Side-chain replacements in a minibinder against a bacterial substrate-binding protein

The target was the branched-chain amino acid ABC transporter substrate-binding protein from Enterobacterales.

Target sequence: MSIEDLNKIDLITVTCEDIVPPQVILVITDHLQWSEYTNDHLYQLQEKINKYIEFVESGEMLEKYPDAFGKEIMFKIYFKYSIPHECIEFINRVREILLSIKIQLTYEEKHITD

Starting binder sequence: NPKERERRRILRKLRRLLRRLIEVLSKEFGIDKKEAERYFKELEREKLEKVQAKEAIVGFLAYVALQIYDKFGVSFSDVLEKGGIDVNKLLQ

Backbone model:
């Protein structure tokens, strides 16, 4: 589940034609608290993103979701907890890499407290 | 108002999804049905009623995914799979 389960796409939605631009949104949920060992958490997030890229680039996404054909691809990360500066820097770097292969990356903090 | 009619259609579909999630959580994951119902009623009141348009659906579903894991220790994608639930029908 979440970033701990590398073999799953947490949520995938293919927008209807009413939404502009038409998109397929691949959601990553990150439920982990941020600790002083942020590098381990960022490594997990990187590995999850790499699996999402593989899902798209291998053709598996279009096999399972044919309606995604021709639509813009967005990865969206939903963080349960506020993210540290190091995570913002990580996301900025990954966003540039993903954009080079025509994948958009955005994120949102849900600010859920226990 | 066309926007308000569309909002109500979205809310109806999302409420139906939540009821199906309750059934699957109870039947397939052993979660107490009354506990799930109580939790989803609060979620409906606090978050679902704030969904205004199709663009907010993905954020709501992500919130539900985080909350199901947090409260019941269960993956949202597993619940959808076990229940045969296709969320993309909600987006048309």
């Amino acid at each position: 589940m979440s970033i701990e389960d590398l073999n799953k796409i947490d949520l995938i939605t293919v927008t209807c034609e009413d939404i502009v631009p038409p998109q397929v949104i691949l959601v990553i949920t990150d439920h982990l608290q941020w600790s002083e060992y942020t590098n381990d958490h960022l490594y997990q997030l990187q590995e999850k993103i790499n699996k999402y890229i593989e899902f798209v680039e291998s053709g598996e996404m279009l096999e399972k979701y044919p309606d995604a054909f021709g639509k813009e691809i967005m990865f969206k990360i939903y963080f349960k907890y506020s993210i540290p500066h190091e995570c913002i820097e990580f996301i900025n770097r990954v966003r540039e890499i993903l954009l080079s292969i025509k994948i958009q990356l955005t994120y949102e903090e849900k600010h859920i407290t226990d | 108002n066309p926007k308000e009619r569309e909002r109500r259609r979205i809310l109806r579909k999302l409420r139906r999804l939540l009821r199906r999630l309750i059934e699957v959580l109870s039947k397939e994951f052993g979660i107490d049905k009354k506990e799930a119902e109580r939790y989803f009623k609060e979620l409906e009141r606090e978050k679902l009623e704030k969904v205004q348009a199709k663009e907010a659906i993905v954020g709501f579903l992500a919130y539900v995914a985080l909350q199901i894991y947090d409260k019941f220790g269960v993956s949202f994608s597993d619940v959808l799979e076990k229940g045969g639930i296709d969320v993309n029908k909600l987006l048309q």

All structures and binding effects here were computed rather than measured, and they may be mistaken.

1. Once Y69E was introduced into binder helix 3, the predicted interaction strengthened greatly. The tyrosine had rested against target M1 and H31, whereas the glutamate kept M1 and hydrogen-bonded to target S2. A smaller, polar side chain plausibly suited the target's N-terminal region, although other contacts changed too, including new ones with target H111. This candidate became the parent sequence.

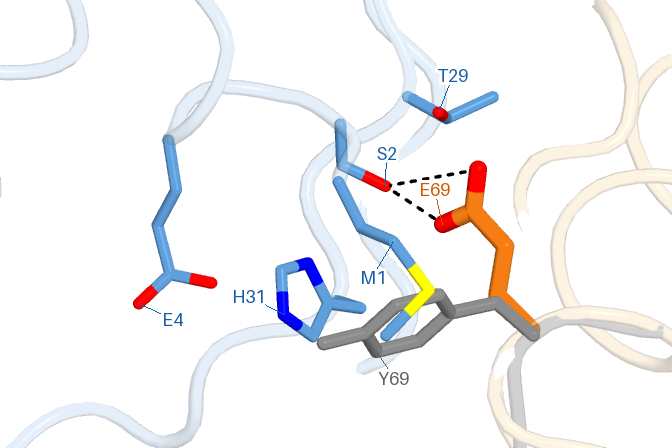
Y69E, with the old side chain in gray, the new one in orange, and target residues including M1, S2 and H31 in blue. These views use one predicted model apiece and draw its polar contacts as dashes; a bond that most other predictions lack is treated as absent in the text.

2. Owing to L66F+V87S, the modelled complex weakened. In helix 3, leucine had touched target T29, H31, H111 and I112; phenylalanine left H111 but reached further residues, including Y78, F79 and K80. In helix 5, serine exchanged valine's glancing contacts for a hydrogen bond to the backbone of target I12. The added contacts did not explain the decline, and the parent sequence was kept.

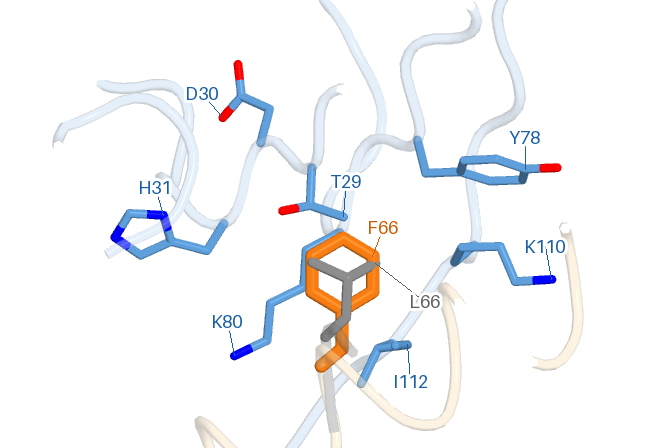
L66F among target T29, H31, Y78, K80 and I112.

3. The G59L+A62W candidate seemed, in the prediction, to bind far less strongly than the parent sequence. In helix 3, glycine's backbone hydrogen bond to target H111 gave way to leucine contacts with target Y78 and K110. Alanine had met only Y78, while tryptophan spread from target M1 to I112. The binder shifted, suggesting too little room for the combined bulk. Both replacements were dropped.

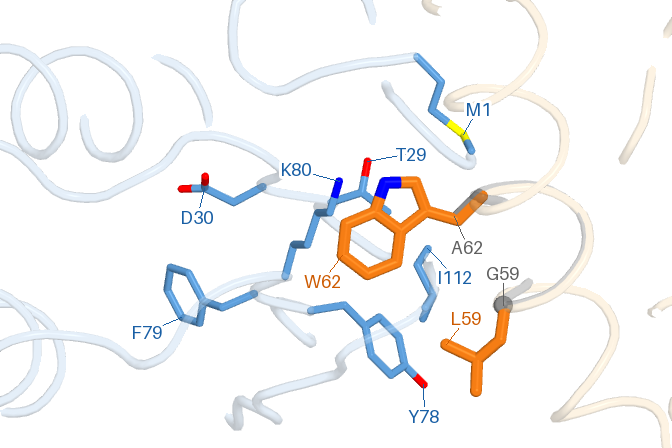
G59L+A62W near target T29, Y78 and K80, with the old binder laid onto the new pose.

4. In the K89V+L91Y candidate, predicted recognition of the target was better. Neither original helix 5 residue had made a lasting contact, and nor did the valine, but the tyrosine lay against target T13, T15 and I19. Its broad ring probably extended the interface, though the replacements were not tested separately. Both entered the parent sequence.

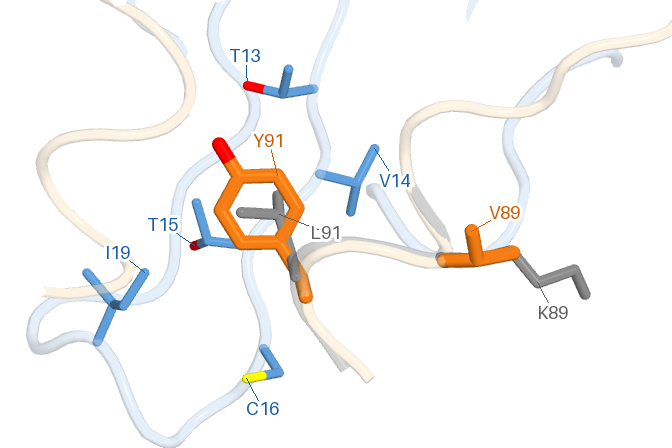
K89V+L91Y, shown with target T13, T15 and I19.

5. With the parent sequence as the baseline, V58Q lowered predicted affinity. This helix 3 valine had leaned on target I25. Glutamine kept that contact, reached target V27, and hydrogen-bonded to target T13 and Y78. Those bonds may not have repaid the cost of stripping water from an amide among nonpolar side chains. Valine was retained.

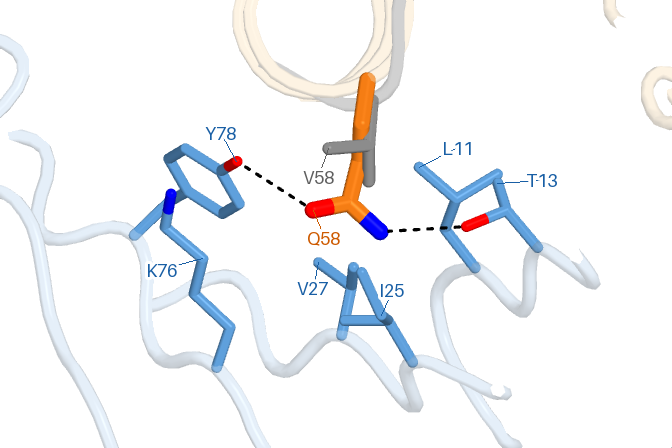
V58Q facing target T13, I25, V27 and Y78.

6. D70Y+N88Y made computed binding much weaker. In helix 3, Y70 still touched target K80 but could not form aspartate's salt bridge. In helix 5, Y88 covered more surface but gave up asparagine's hydrogen bond to the backbone of target V14. The binder also lost contacts with target D18 and I19. Trading well-matched polar interactions for bulk was a likely cause, and the pair was discarded.

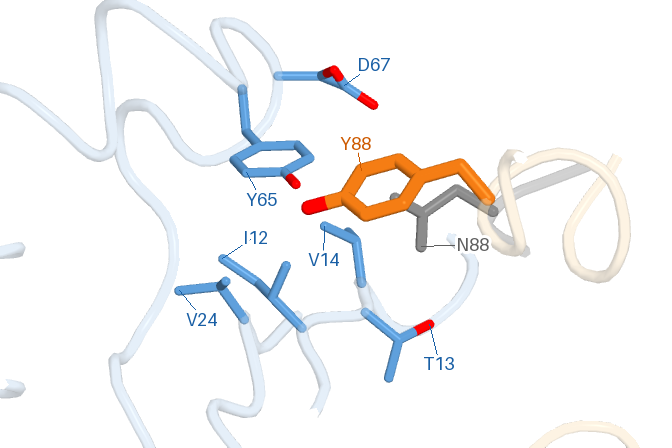
N88Y beside target I12, T13, V14, Y65 and D67.

7. Once E69Y restored the original tyrosine, the predicted interaction weakened. The hydrogen bond to target S2 disappeared, while the ring again lay against target M1 and H31. This reversal supported the inference from candidate 1 that tyrosine suited the site less well, and glutamate stayed.

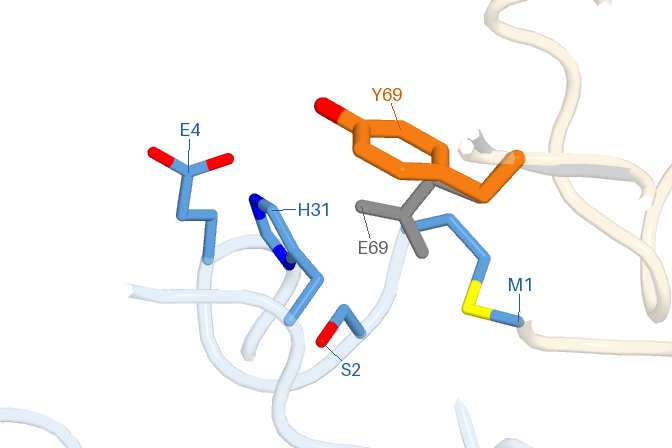
E69Y near target M1, S2 and H31.

8. Owing to E55I+Y91Q, the modelled complex weakened sharply. The helix 3 glutamate had only grazed target I19, and isoleucine found no lasting partner. At binder position 91, glutamine kept target T15 but lost T13 and I19. Removal of the ring seemed the likelier cause, in line with candidate 4, although E55I could have contributed. Neither was kept.

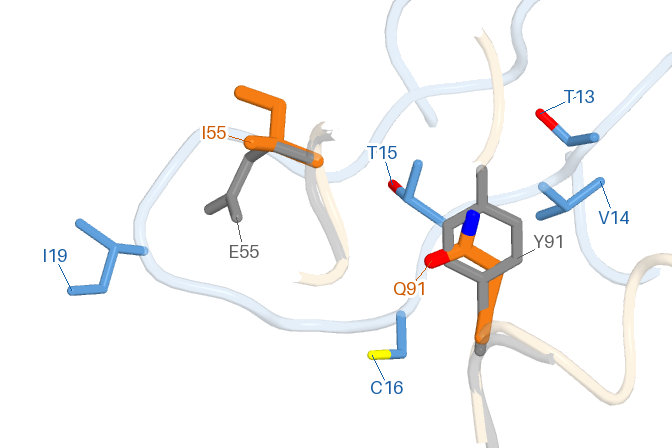
E55I+Y91Q, shown with target T13, T15 and I19.

9. It seemed from the prediction that the K54I candidate bound about as strongly as the parent sequence. The helix 3 lysine had formed a salt bridge with target D18 and touched target I19; isoleucine did neither. The charge pair apparently added little, perhaps because water competed for both partners. The parent sequence was unchanged.

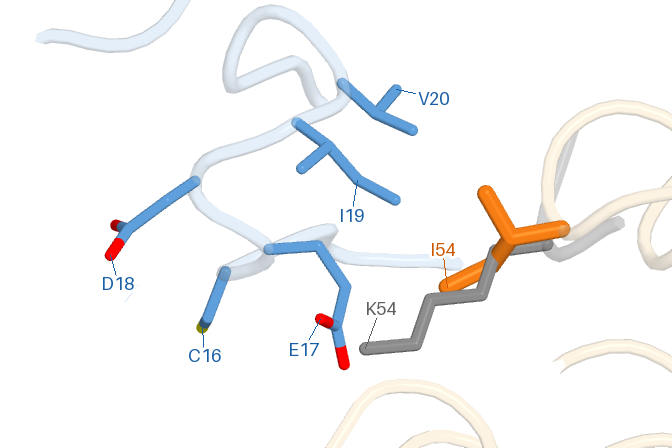
K54I opposite target C16, D18 and I19.

10. In the V58A+D78A candidate, predicted recognition was far poorer. Alanine at binder position 58 only brushed target I25, where valine had sat firmly. In helix 4, removing the binder's D78 carboxylate ended a salt bridge to target K8. Either the lost hydrophobic contact or the lost charge pair could have been responsible, and both replacements were rejected.

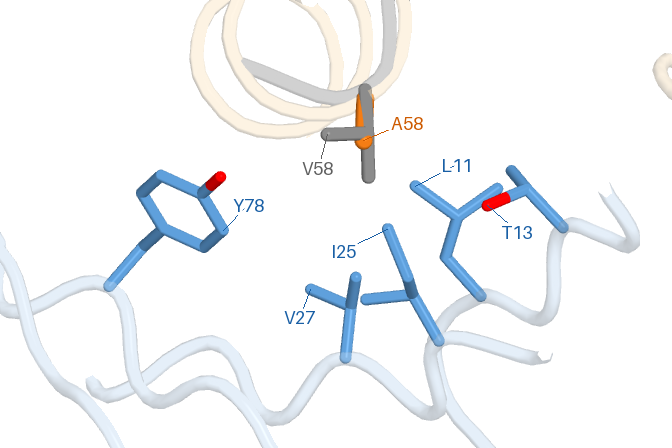
V58A facing target L11, T13, I25 and Y78.

11. Relative to the parent sequence, L66F+V87L greatly lowered expected affinity. Phenylalanine added target D30, Y78 and K110 to the old leucine's contacts, while binder Q67 lost target I112. Binder position 87 remained at the fringe, near target L11 and I12. A second decline involving L66F suggested that the ring fitted poorly, though neither candidate isolated it. The pair was set aside.

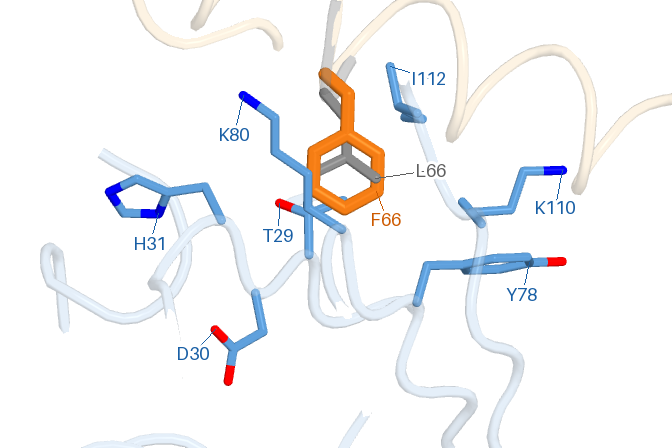
L66F among target D30, Y78, K110 and I112.

12. Y39E+Q67Y made no appreciable difference to predicted binding. Position 39, in binder helix 2, had no persistent contact before or after. In helix 3, glutamine had rested on target I112, which tyrosine only skimmed. Such a small change at the interface fitted the outcome, and the parent sequence stood.

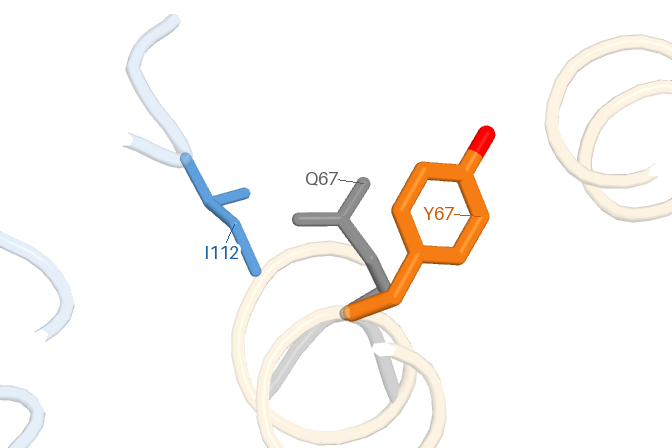
Q67Y next to target I112.

13. Once L66Y was introduced, the modelled interaction weakened greatly. Tyrosine kept leucine's partners and added hydrogen bonds to the backbone of target D30, Y78 and K80, while binder Q67 again lost target I112. The new bonds gave no warning of the result. Together with both phenylalanine candidates, this single replacement suggested that the site preferred a compact aliphatic side chain to a ring. Leucine stayed.

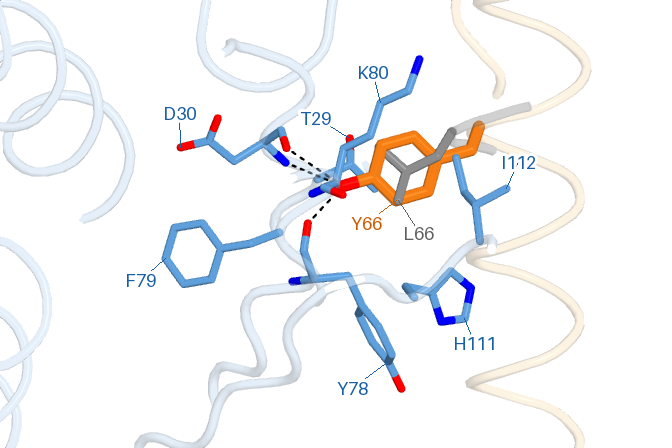
L66Y among target D30, Y78, K80 and I112.

14. Owing to Q67Y+E69H, the predicted complex strengthened. Tyrosine took over glutamine's contact with target I112, which binder D70 now reached as well. Histidine gave up glutamate's hydrogen bond to target S2 but touched target M1 and H31, perhaps fitting there more easily than the larger tyrosine had. Q67Y had appeared in a neutral pair in candidate 12, which pointed toward E69H without isolating it. Both joined the parent sequence.

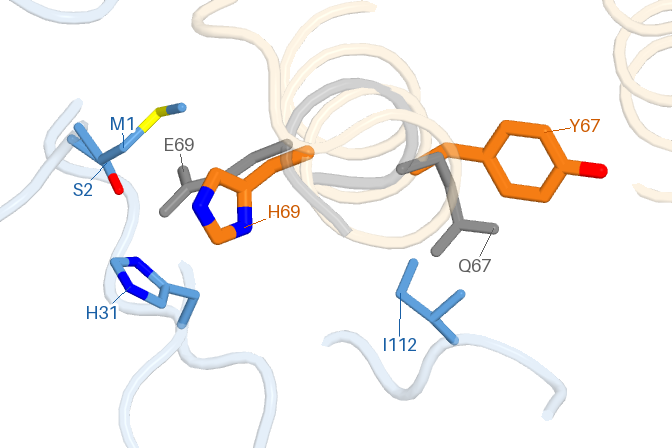
Q67Y+E69H, shown with target M1, S2, H31 and I112.

15. The H69Y+Y91F candidate appeared, as modelled, to bind less strongly than the parent sequence. Tyrosine met target M1 and H31 just as histidine had, while phenylalanine, lacking the hydroxyl of Y91, kept target T13 and T15 but lost I19. Either the shorter reach at 91 or the return of tyrosine at 69 could have mattered. Neither was adopted.

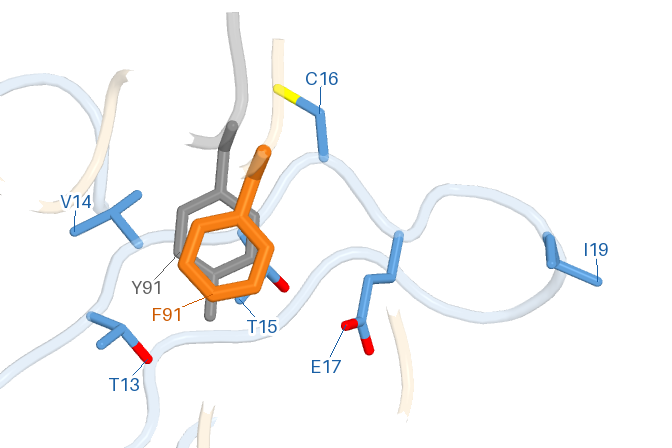
Y91F beside target T13, T15 and I19.

16. In the G59Q candidate, computed recognition was poorer. Glycine had lain in faint contact with target Y78 and K110. Glutamine formed a hydrogen bond to target E108, but binder D70 no longer sat as closely against target K80. As in candidate 3, a side chain here may have disturbed the seating of helix 3, and glycine was retained.

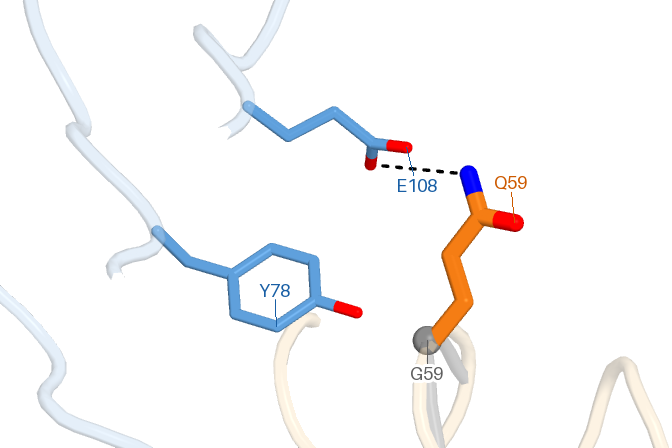
G59Q near target Y78 and E108.

The best design overall was candidate 14, which carried Q67Y+Y69H+K89V+L91Y relative to the start. It was predicted to bind far better than the starting binder, with a confidently modelled interface.

Final sequence: NPKERERRRILRKLRRLLRRLIEVLSKEFGIDKKEAERYFKELEREKLEKVQAKEAIVGFLAYVALYIHDKFGVSFSDVLEKGGIDVNVLYQ

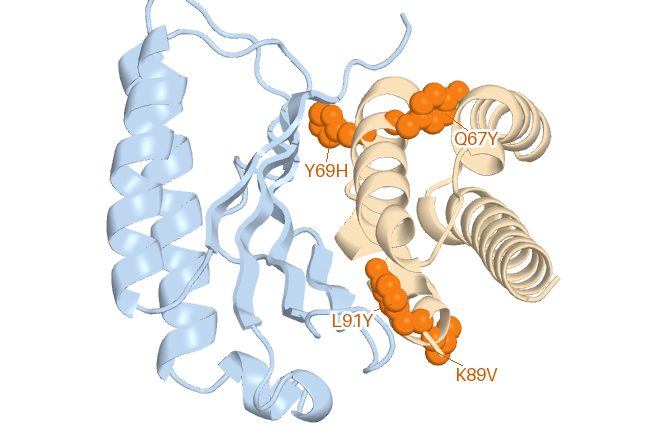
The final complex, with the target in pale blue, the binder in pale orange, and side chains that differ from the start as orange spheres.

Taken together, the predictions favored an interface carried by binder helix 3 and extended by helix 5. Along helix 3 they favored compact nonpolar side chains: V58 against target T13 and I25, and L66 against target T29, H31 and I112. Glycine was preferred at binder position 59, and probably a small residue at 62. Position 69, beside target M1, did better with glutamate or histidine than with tyrosine.

On evidence from paired replacements only, the predictions also favored binder Y91 across target T13, T15 and I19, binder N88 bonded to the backbone of target V14, and binder aspartates at 70 and 78 opposite target K80 and K8. The salt bridge from binder K54 appeared dispensable. They disfavored aromatic rings at 66, added bulk at 59 and possibly 62, and glutamine or possibly alanine at 58. Extra contacts and hydrogen bonds often accompanied weaker predicted binding, so a side chain's fit to its site was a better guide than how much it touched.